Client: My target is a PAS domain-containing protein from Bacteroidota, possibly just one domain of it: MHKFPISKYKRYSELPLDELNTQKFAIYLIDFNWNYLFANAVACEVLNKTQDEVVGTSAFAGIEVDPEYSLFLKKVENGSVATINTISPATRKRVSVTGYPLEDCYYFAVSVLPDKEDLMNELRSQLKK

The starting design is a 63-residue minibinder: MAMTFEEFEEKMMELIMRFMEELEEFQENPPGEPPGGPESIAELIEEFRKSVKELAKQFKEAQ

Predicted starting complex, target first:
């Protein structure tokens, strides 16, 4: 199975934005001031916003984060690749988040962690089709 | 030929249970890098969706 090779890229200008839009997980590119540079197709769907509505807005303005999430963000800010499983402060969904620091921005990959009811709803959705 | 609704429900629950076990295993022992990566979780979810589509197709065709 193919994984997007984020480790191949050093900076924002090198990122293949069209390829990021094909990924099956949410991807956010965030500048060092914590403003969105890019959100891929999955991310836009999760946020229920268009790319134009997301880019340039603050990722965390007015959002309270718990100490564990704050520590995770500090690790990424300080140059570490880190992963946390938590409740998203932006969407309030249970998520797995990996932060990957580049030379001029942060790359965040996010997947929702489904529970049993989410999976039942997926089955119900497939039966309707 | 027939798949009853009860048989379909049974297979559906088995599919969900297996997926939840796989998801827990990945969270505890994530393959690849970075560990516990959302990319691996997304792949598991996509495989689950494929299995769901196949099961639903089998049920609909058995009616």
């Amino acid at each position: 199975m193919h994984k997007f090779p984020i480790s191949k890229y050093k900076r924002y200008s090198e990122l293949p934005l069209d390829e990021l839009n094909t990924q099956k997980f949410a991807i956010y590119l965030i500048d060092f001031n914590w403003n969105y540079l890019f959100a891929n197709a999955v991310a836009c769907e999760v946020l229920n916003k268009t790319q134009d509505e997301v880019v340039g807005t603050s990722a965390f303005a007015g959002i309270e984060v718990d100490p564990e999430y704050s520590l995770f963000l500090k690790k990424v800010e300080n140059g570490s690749v880190a992963t946390i499983n938590t409740i998203s402060p932006a969407t309030r969904k249970r998520v797995s988040v990996t932060g990957y620091p580049l030379e001029d921005c942060y790359y965040f990959a996010v997947s929702v962690l489904p529970d049993k009811e989410d999976l039942m709803n997926e089955l119900r959705s497939q039966l309707k089709k | 030929m027939a798949m009853t609704f009860e048989e379909f429900e049974e297979k559906m629950m088995e599919l969900i249970m297996r997926f939840m076990e796989e998801l827990e295993e990945f969270q505890e022992n994530p393959p690849g890098e970075p560990p516990g990566g959302p990319e691996s979780i997304a792949e598991l979810i996509e495989e689950f969706r494929k299995s769901v589509k196949e099961l639903a197709k089998q049920f609909k065709e058995a009616q």

How does it sit?

Consultant: It uses two helices. In the first, Phe8, Met12, Ile16, Phe19 and Met20 line the target's C-terminal helix, around Leu119, Leu123 and Leu127. The second begins with Pro38 against the target's strands and Glu39 by its N-terminal loop, then runs alongside that same target helix. All structures here are computed, as is every verdict on whether a substitution strengthens, weakens or maintains binding.

Client: Is E46D+E47P+F48Y predicted to make the binder stickier?

Consultant: No, less sticky, with no reliable placement on the target. Phe48 originally meets the target's Leu119 and Glu122, while Glu46 and Glu47 make little or no contact. Proline probably disrupts helix 2, though the substitutions cannot be separated. The start remains the working design.

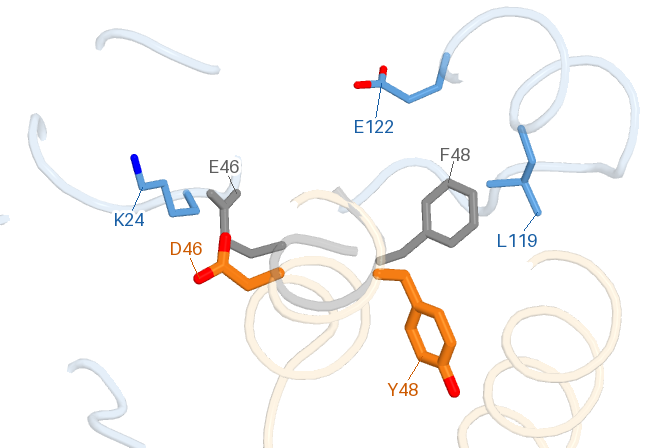
F48Y and E46D are overlaid on the earlier pose near target Lys24, Leu119 and Glu122, with old side chains gray, new ones orange and target residues blue. These views use one predicted model apiece and draw its polar contacts as dashes; the text follows the consensus of the predictions, so the two can differ.

Client: After E47D alone, does predicted binding go down?

Consultant: No, it stays about level. Neither acid holds a lasting contact, so shortening the side chain plausibly matters little. Glu47 stays.

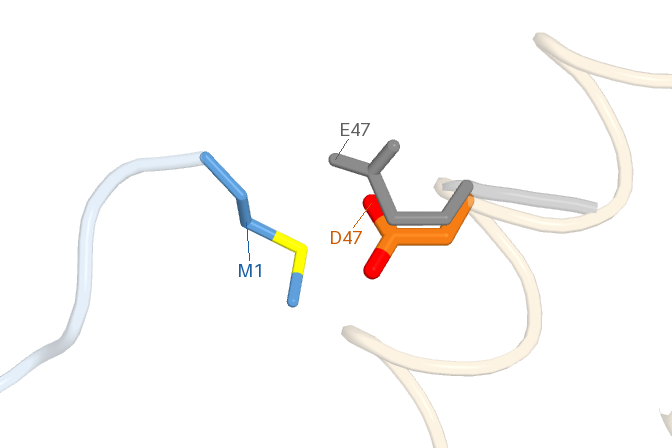
E47D is shown with target Met1.

Client: Is modelled binding preserved with M12Q+E39Q?

Consultant: Preserved and improved, so both enter the working design. Gln12 touches the target's Leu123, as methionine does. Gln39 keeps glutamate's hydrogen bond to the backbone of target Phe4 and adds one to that of His2. An amide can donate as well as accept hydrogen bonds, which may suit this loop, but the credit belongs to the pair.

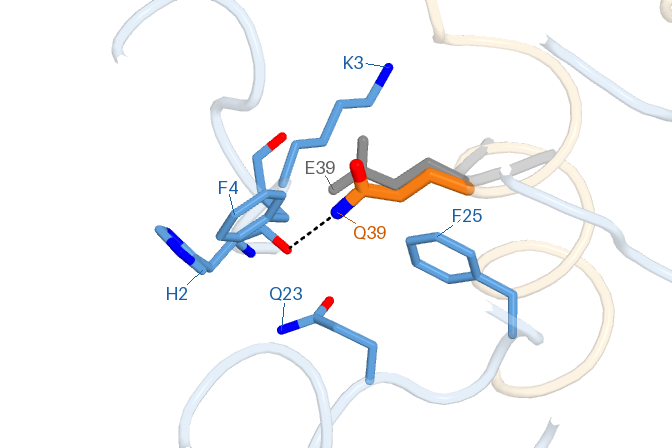
E39Q is shown among target His2, Lys3, Phe4 and Phe25.

Client: What is the expected affinity change for F8V+P35H+Q39Y?

Consultant: A large decrease, without a dependable pose, so none is kept. The step shrinks the side chain covering target Leu127, replaces a proline lying against target Ile6 and Tyr107, and trades the loop-binding amide for a bulky ring. Any of these could be responsible.

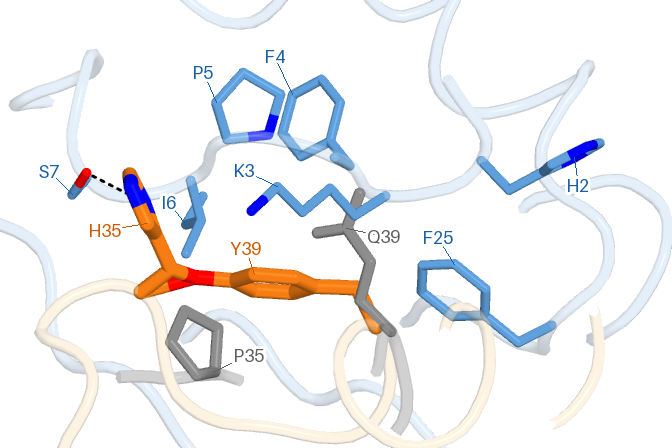
Q39Y and P35H appear near target His2, Phe4 and Ile6.

Client: Would you label Q39I a predicted gain, loss or neutral?

Consultant: A large loss, with no trustworthy pose. Isoleucine's side chain cannot make glutamine's hydrogen bonds to the target's His2 and Phe4. Since glutamate also docks, I infer that this site wants a slender side chain with a polar tip. Gln39 stays.

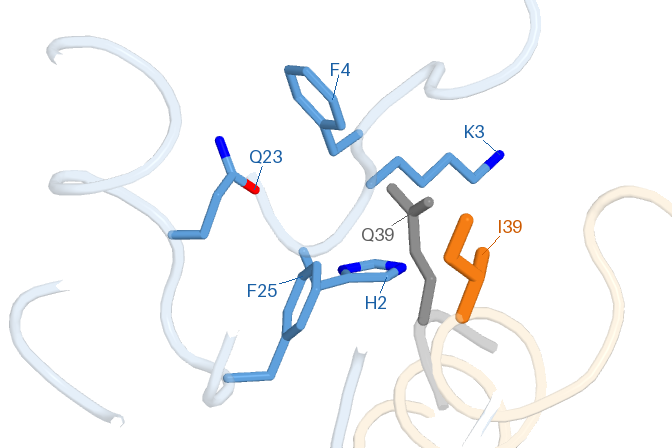
Q39I is shown beside target His2, Lys3, Phe4 and Phe25.

Client: Does K60R make the modelled binder stickier?

Consultant: No, about equally sticky. In this model Lys60 only grazes the target's Lys129, and arginine finds no stable partner, so there seems little to lose. Lysine is retained.

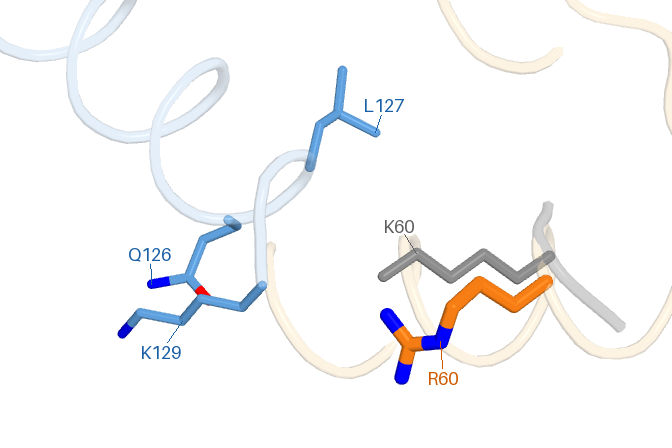
K60R is shown near target Gln126, Leu127 and Lys129.

Client: With R49K, does computed binding drop?

Consultant: No, it rises, and Lys49 joins the working design. Arginine forms a salt bridge with the target's Glu122, whereas lysine simply rests against it. The binder's Lys60 gains a hydrogen bond to the backbone of target Gln126. The contacts don't clearly explain the improvement, but that salt bridge appears dispensable.

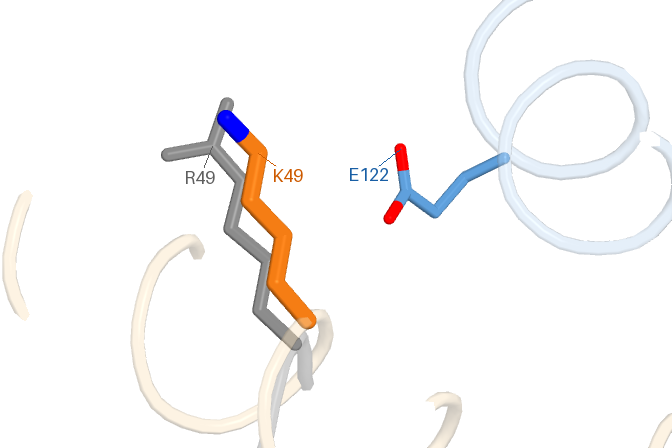
R49K is shown facing target Glu122.

Client: Does P35E+G37I+P38A preserve predicted binding?

Consultant: It improves it, and all three are carried forward. Pro35 and Gly37 have no consistent contacts just before this step, whereas Glu35 reaches the target's Ile6 and Tyr100, and Ile37 its Thr83. Ala38 gives up proline's contacts with target Val97 and Thr98 but picks up Phe25, keeping Ala109, Val110 and the backbone hydrogen bond to Ser111.

The binder's Pro34 also gains a backbone hydrogen bond to target Thr98, and its Glu43 a salt bridge to target Lys3. Broader coverage of the target's sheet plausibly helps, though no substitution can be singled out.

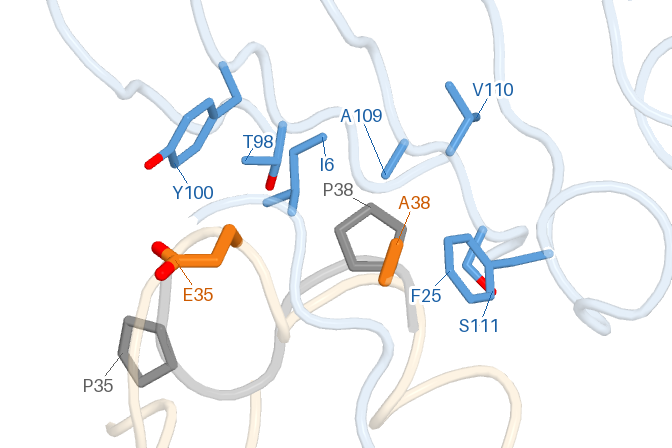
P38A and P35E are shown against target Ile6, Phe25, Tyr100, Ala109 and Ser111.

Client: How is affinity expected to change with L23I+P34R+E35M?

Consultant: It falls steeply, so the working design stands. Ile23 still touches the target's Pro114, Met35 still meets its Ile6 and Tyr100, and Arg34 adds a hydrogen bond to the backbone of its Val81. These contacts don't account for the fall. Losing proline's rigidity is one possibility.

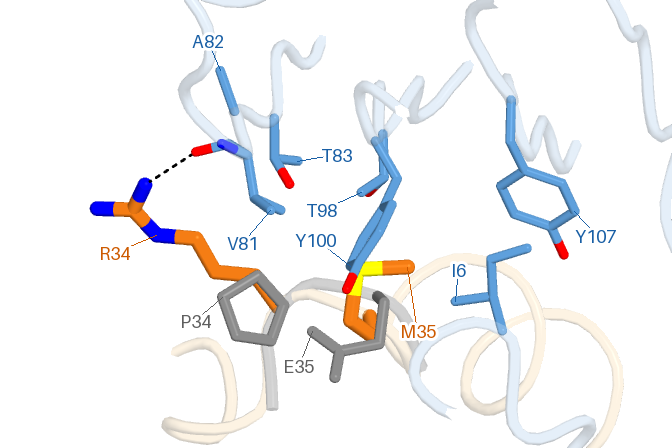
E35M and P34R are shown near target Ile6, Val81, Thr98 and Tyr100.

Client: Is I16H+P34A+I41K a gain, a loss or neutral in the predictions?

Consultant: A heavy loss, with no convincing pose, and it is dropped. Ile16 sits against the target's Leu119, Met120 and Leu123, and Ile41 against its Ser111 and Leu113. Polar or charged replacements probably suit these largely greasy surfaces poorly, although Pro34 changes too.

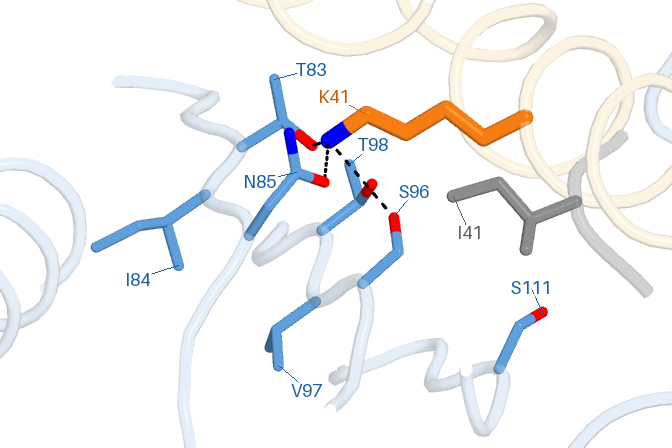
I41K is shown near target Ser96, Thr98 and Ser111.

Client: Should K53S give a stickier binder?

Consultant: No, it is predicted to be about as sticky. Lysine and serine both just brush the target's Gln126, suggesting a peripheral position. Lys53 remains.

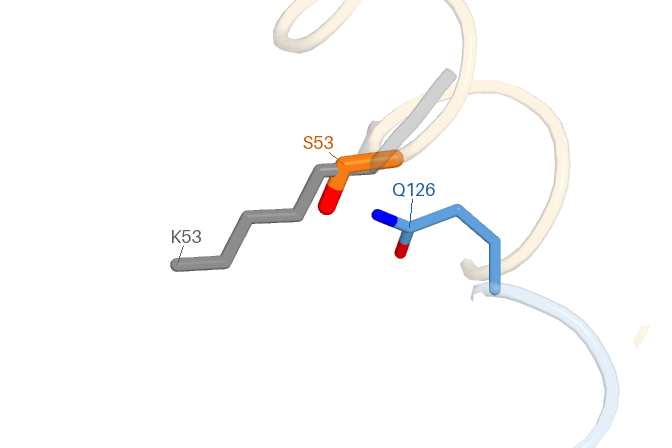
K53S is shown beside target Gln126.

Client: Does modelled binding go down after A38G?

Consultant: Yes, sharply, and the docking becomes uncertain. Alanine nestles against the target's Phe25, Ala109 and Val110. Glycine removes the methyl group and loosens the backbone that hydrogen-bonds to target Ser111. Proline also docks, so some filling and conformational restraint both seem useful. Ala38 is kept.

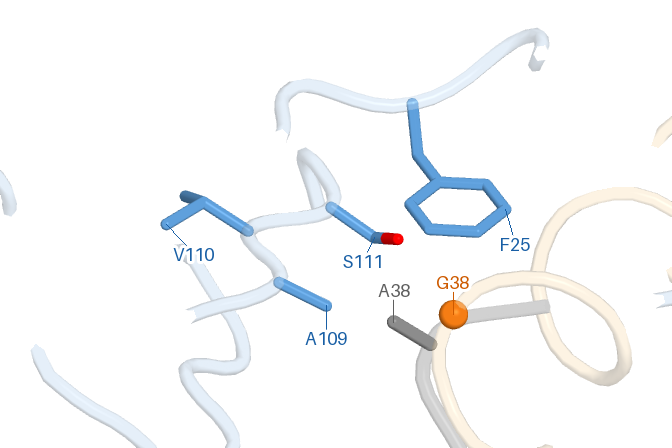
A38G is shown among target Phe25, Ala109, Val110 and Ser111.

Client: Is computed binding preserved in I45V+K49E?

Consultant: No, it is greatly reduced, with no reliable pose, and neither is adopted. Valine shortens the side chain touching the target's Pro114, while glutamate puts a negative charge beside its Glu122. Poorer packing and repulsion are both plausible causes.

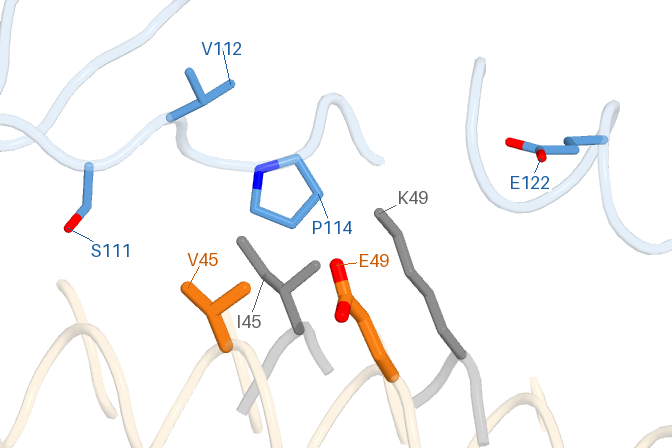
I45V and K49E are shown with target Pro114 and Glu122.

Client: What affinity change is expected from S40G?

Consultant: None to speak of, so Ser40 stays. Its hydrogen bond to the target's Lys3 disappears, as does the salt bridge from the binder's Glu43, while the binder's Glu46 gains contact with target Lys24. Those links to Lys3 seem to count for little overall.

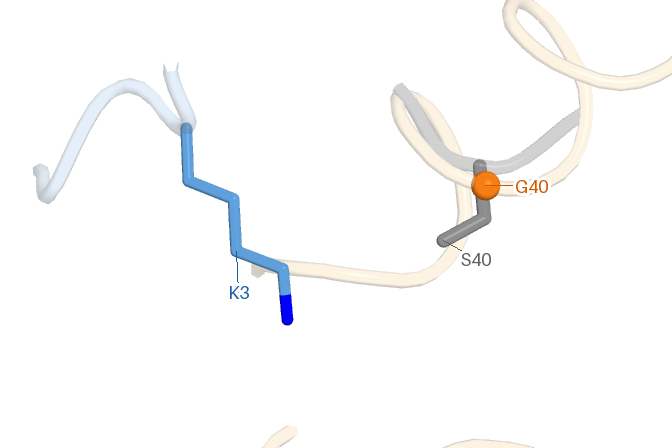
S40G is shown beside target Lys3.

Client: How would you label F19L+F48Y+K60L for predicted binding?

Consultant: A large loss, and it is set aside. Leu19 keeps the target's Leu119 but loses its Pro114. Tyr48 hydrogen-bonds to the backbone of target Leu119 but leaves Glu122, and Leu60 loses lysine's hydrogen bond to target Lys129. The binder's Ile16 also slips off target Leu123. Together, these suggest a poorer fit along the target helix.

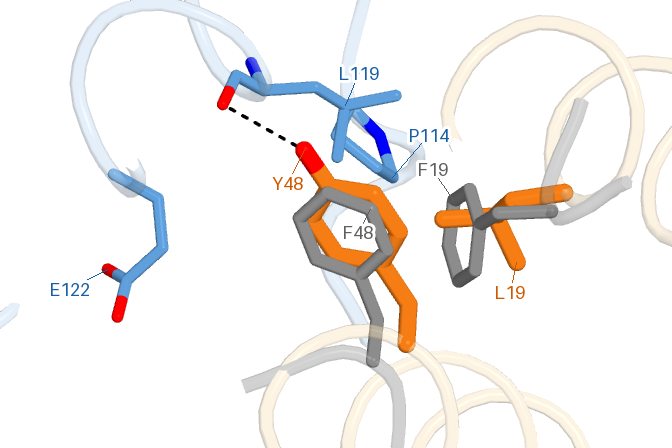
F48Y and F19L are shown with target Pro114, Leu119 and Glu122.

Client: Is the binder predicted to be stickier with Q27H?

Consultant: No, far less sticky. In helix 1, Gln27 lies against the target's Leu113, whereas histidine loses that contact and only skims target Asn85. The flexible glutamine may cover the leucine in a way the ring cannot. It stays.

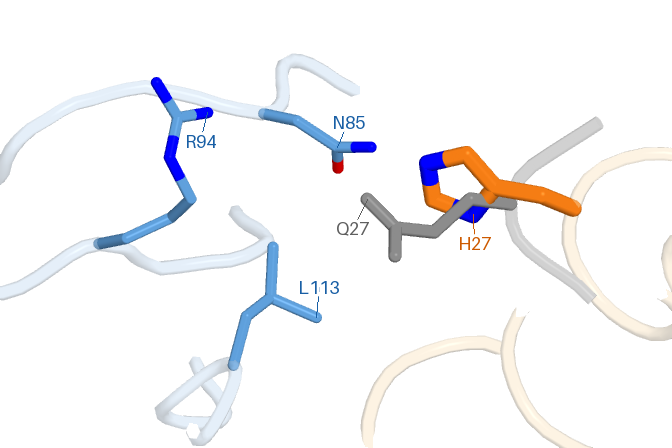
Q27H is shown near target Asn85, Arg94 and Leu113.

Client: Does F48T+K49R lower computed binding?

Consultant: Yes, greatly, leaving no credible pose, so both are discarded. Threonine is too short to replace phenylalanine's ring against the target's Leu119 and Glu122. Arg49 docks in earlier designs, so I suspect mainly the lost ring, although this step doesn't isolate it.

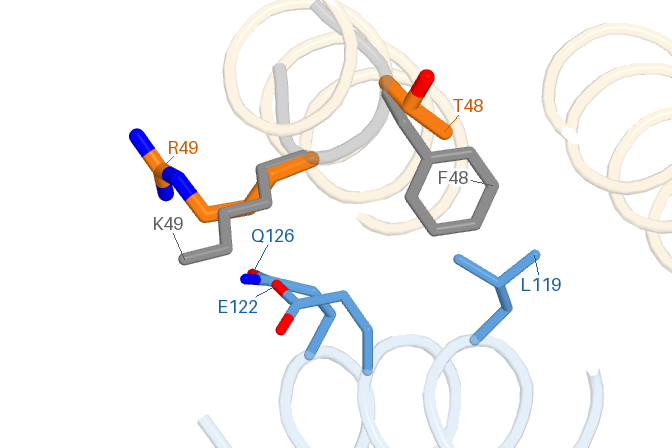
K49R and F48T are overlaid on the earlier pose near target Leu119, Glu122 and Gln126.

Client: Does predicted binding survive I16R?

Consultant: No, it is much reduced, and the binder has no well-defined placement. Arginine brings a charge to where isoleucine meets the target's Leu119, Met120 and Leu123. Along with the earlier histidine variant, this suggests a need for a nonpolar side chain. Ile16 stays.

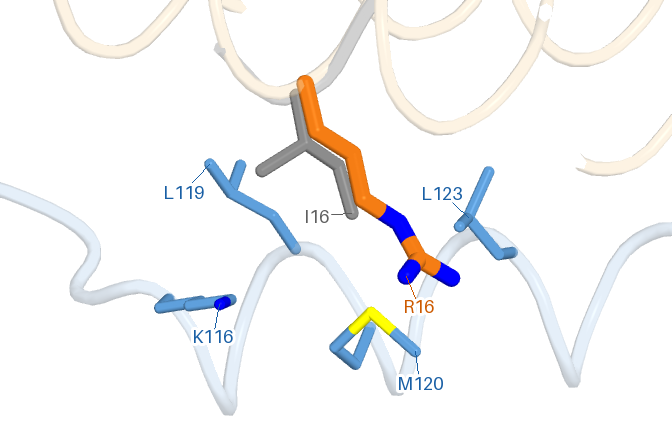
I16R is overlaid on the earlier pose among target Lys116, Leu119, Met120 and Leu123.

Client: What is the expected affinity change for V52A?

Consultant: A large increase, and it enters the working design. Valine presses against the target's Leu123 and Gln126, which alanine hardly touches. Meanwhile the binder's Phe48 gains target Leu123, its Ala56 gains target Gln126, and its Glu46 gains target Lys24. The smaller side chain may let helix 2 settle closer, and alanine also favors helices more than valine does.

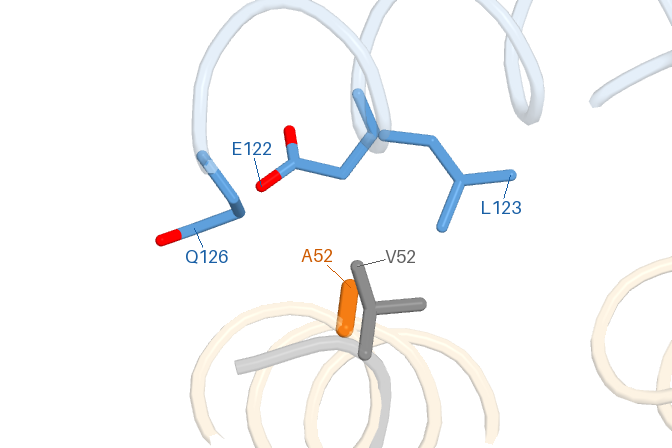
V52A is shown with target Glu122, Leu123 and Gln126.

Client: Which design is best overall?

Consultant: That one, carrying M12Q+P35E+G37I+P38A+E39Q+R49K+V52A. It has a confidently modelled interface and is predicted to bind far better than the start. Its sequence is: MAMTFEEFEEKQMELIMRFMEELEEFQENPPGEPEGIAQSIAELIEEFKKSAKELAKQFKEAQ

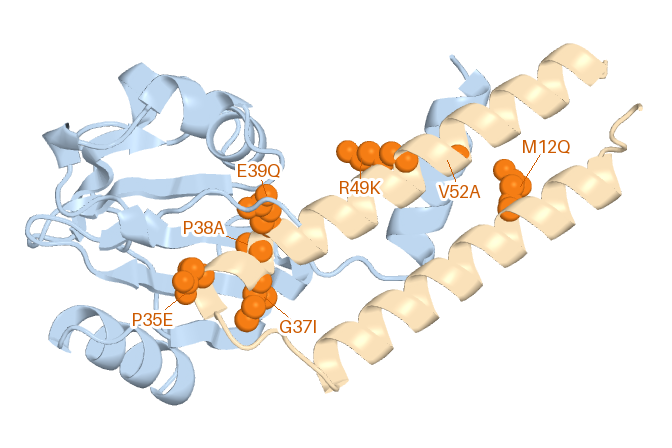
The final complex shows the target in pale blue and the binder in pale orange, with side chains that differ from the start as orange spheres.

Client: So what does this target want from a binder?

Consultant: The predictions favor nonpolar cover from the target's Leu113 and Pro114 along its C-terminal helix. The binder's Ile16 is the clearest case, supported less directly by Phe19, Ile41, Ile45 and Phe48. They also favor a small alanine at binder position 52, Gln27 against target Leu113, and lysine over arginine at binder position 49.

At the target's sheet and N-terminal loop, they favor a compact Ala38 and a hydrogen-bonding Gln39, with Glu35 and Ile37 extending the binder's reach. Binder positions 40, 47, 53 and 60 tolerate the single substitutions tried.

They disfavor arginine at binder position 16, histidine at 27, glycine at 38 and isoleucine at 39. Combined substitutions also caution against proline in the middle of helix 2, a small residue at 48, and an acid facing the target's Glu122.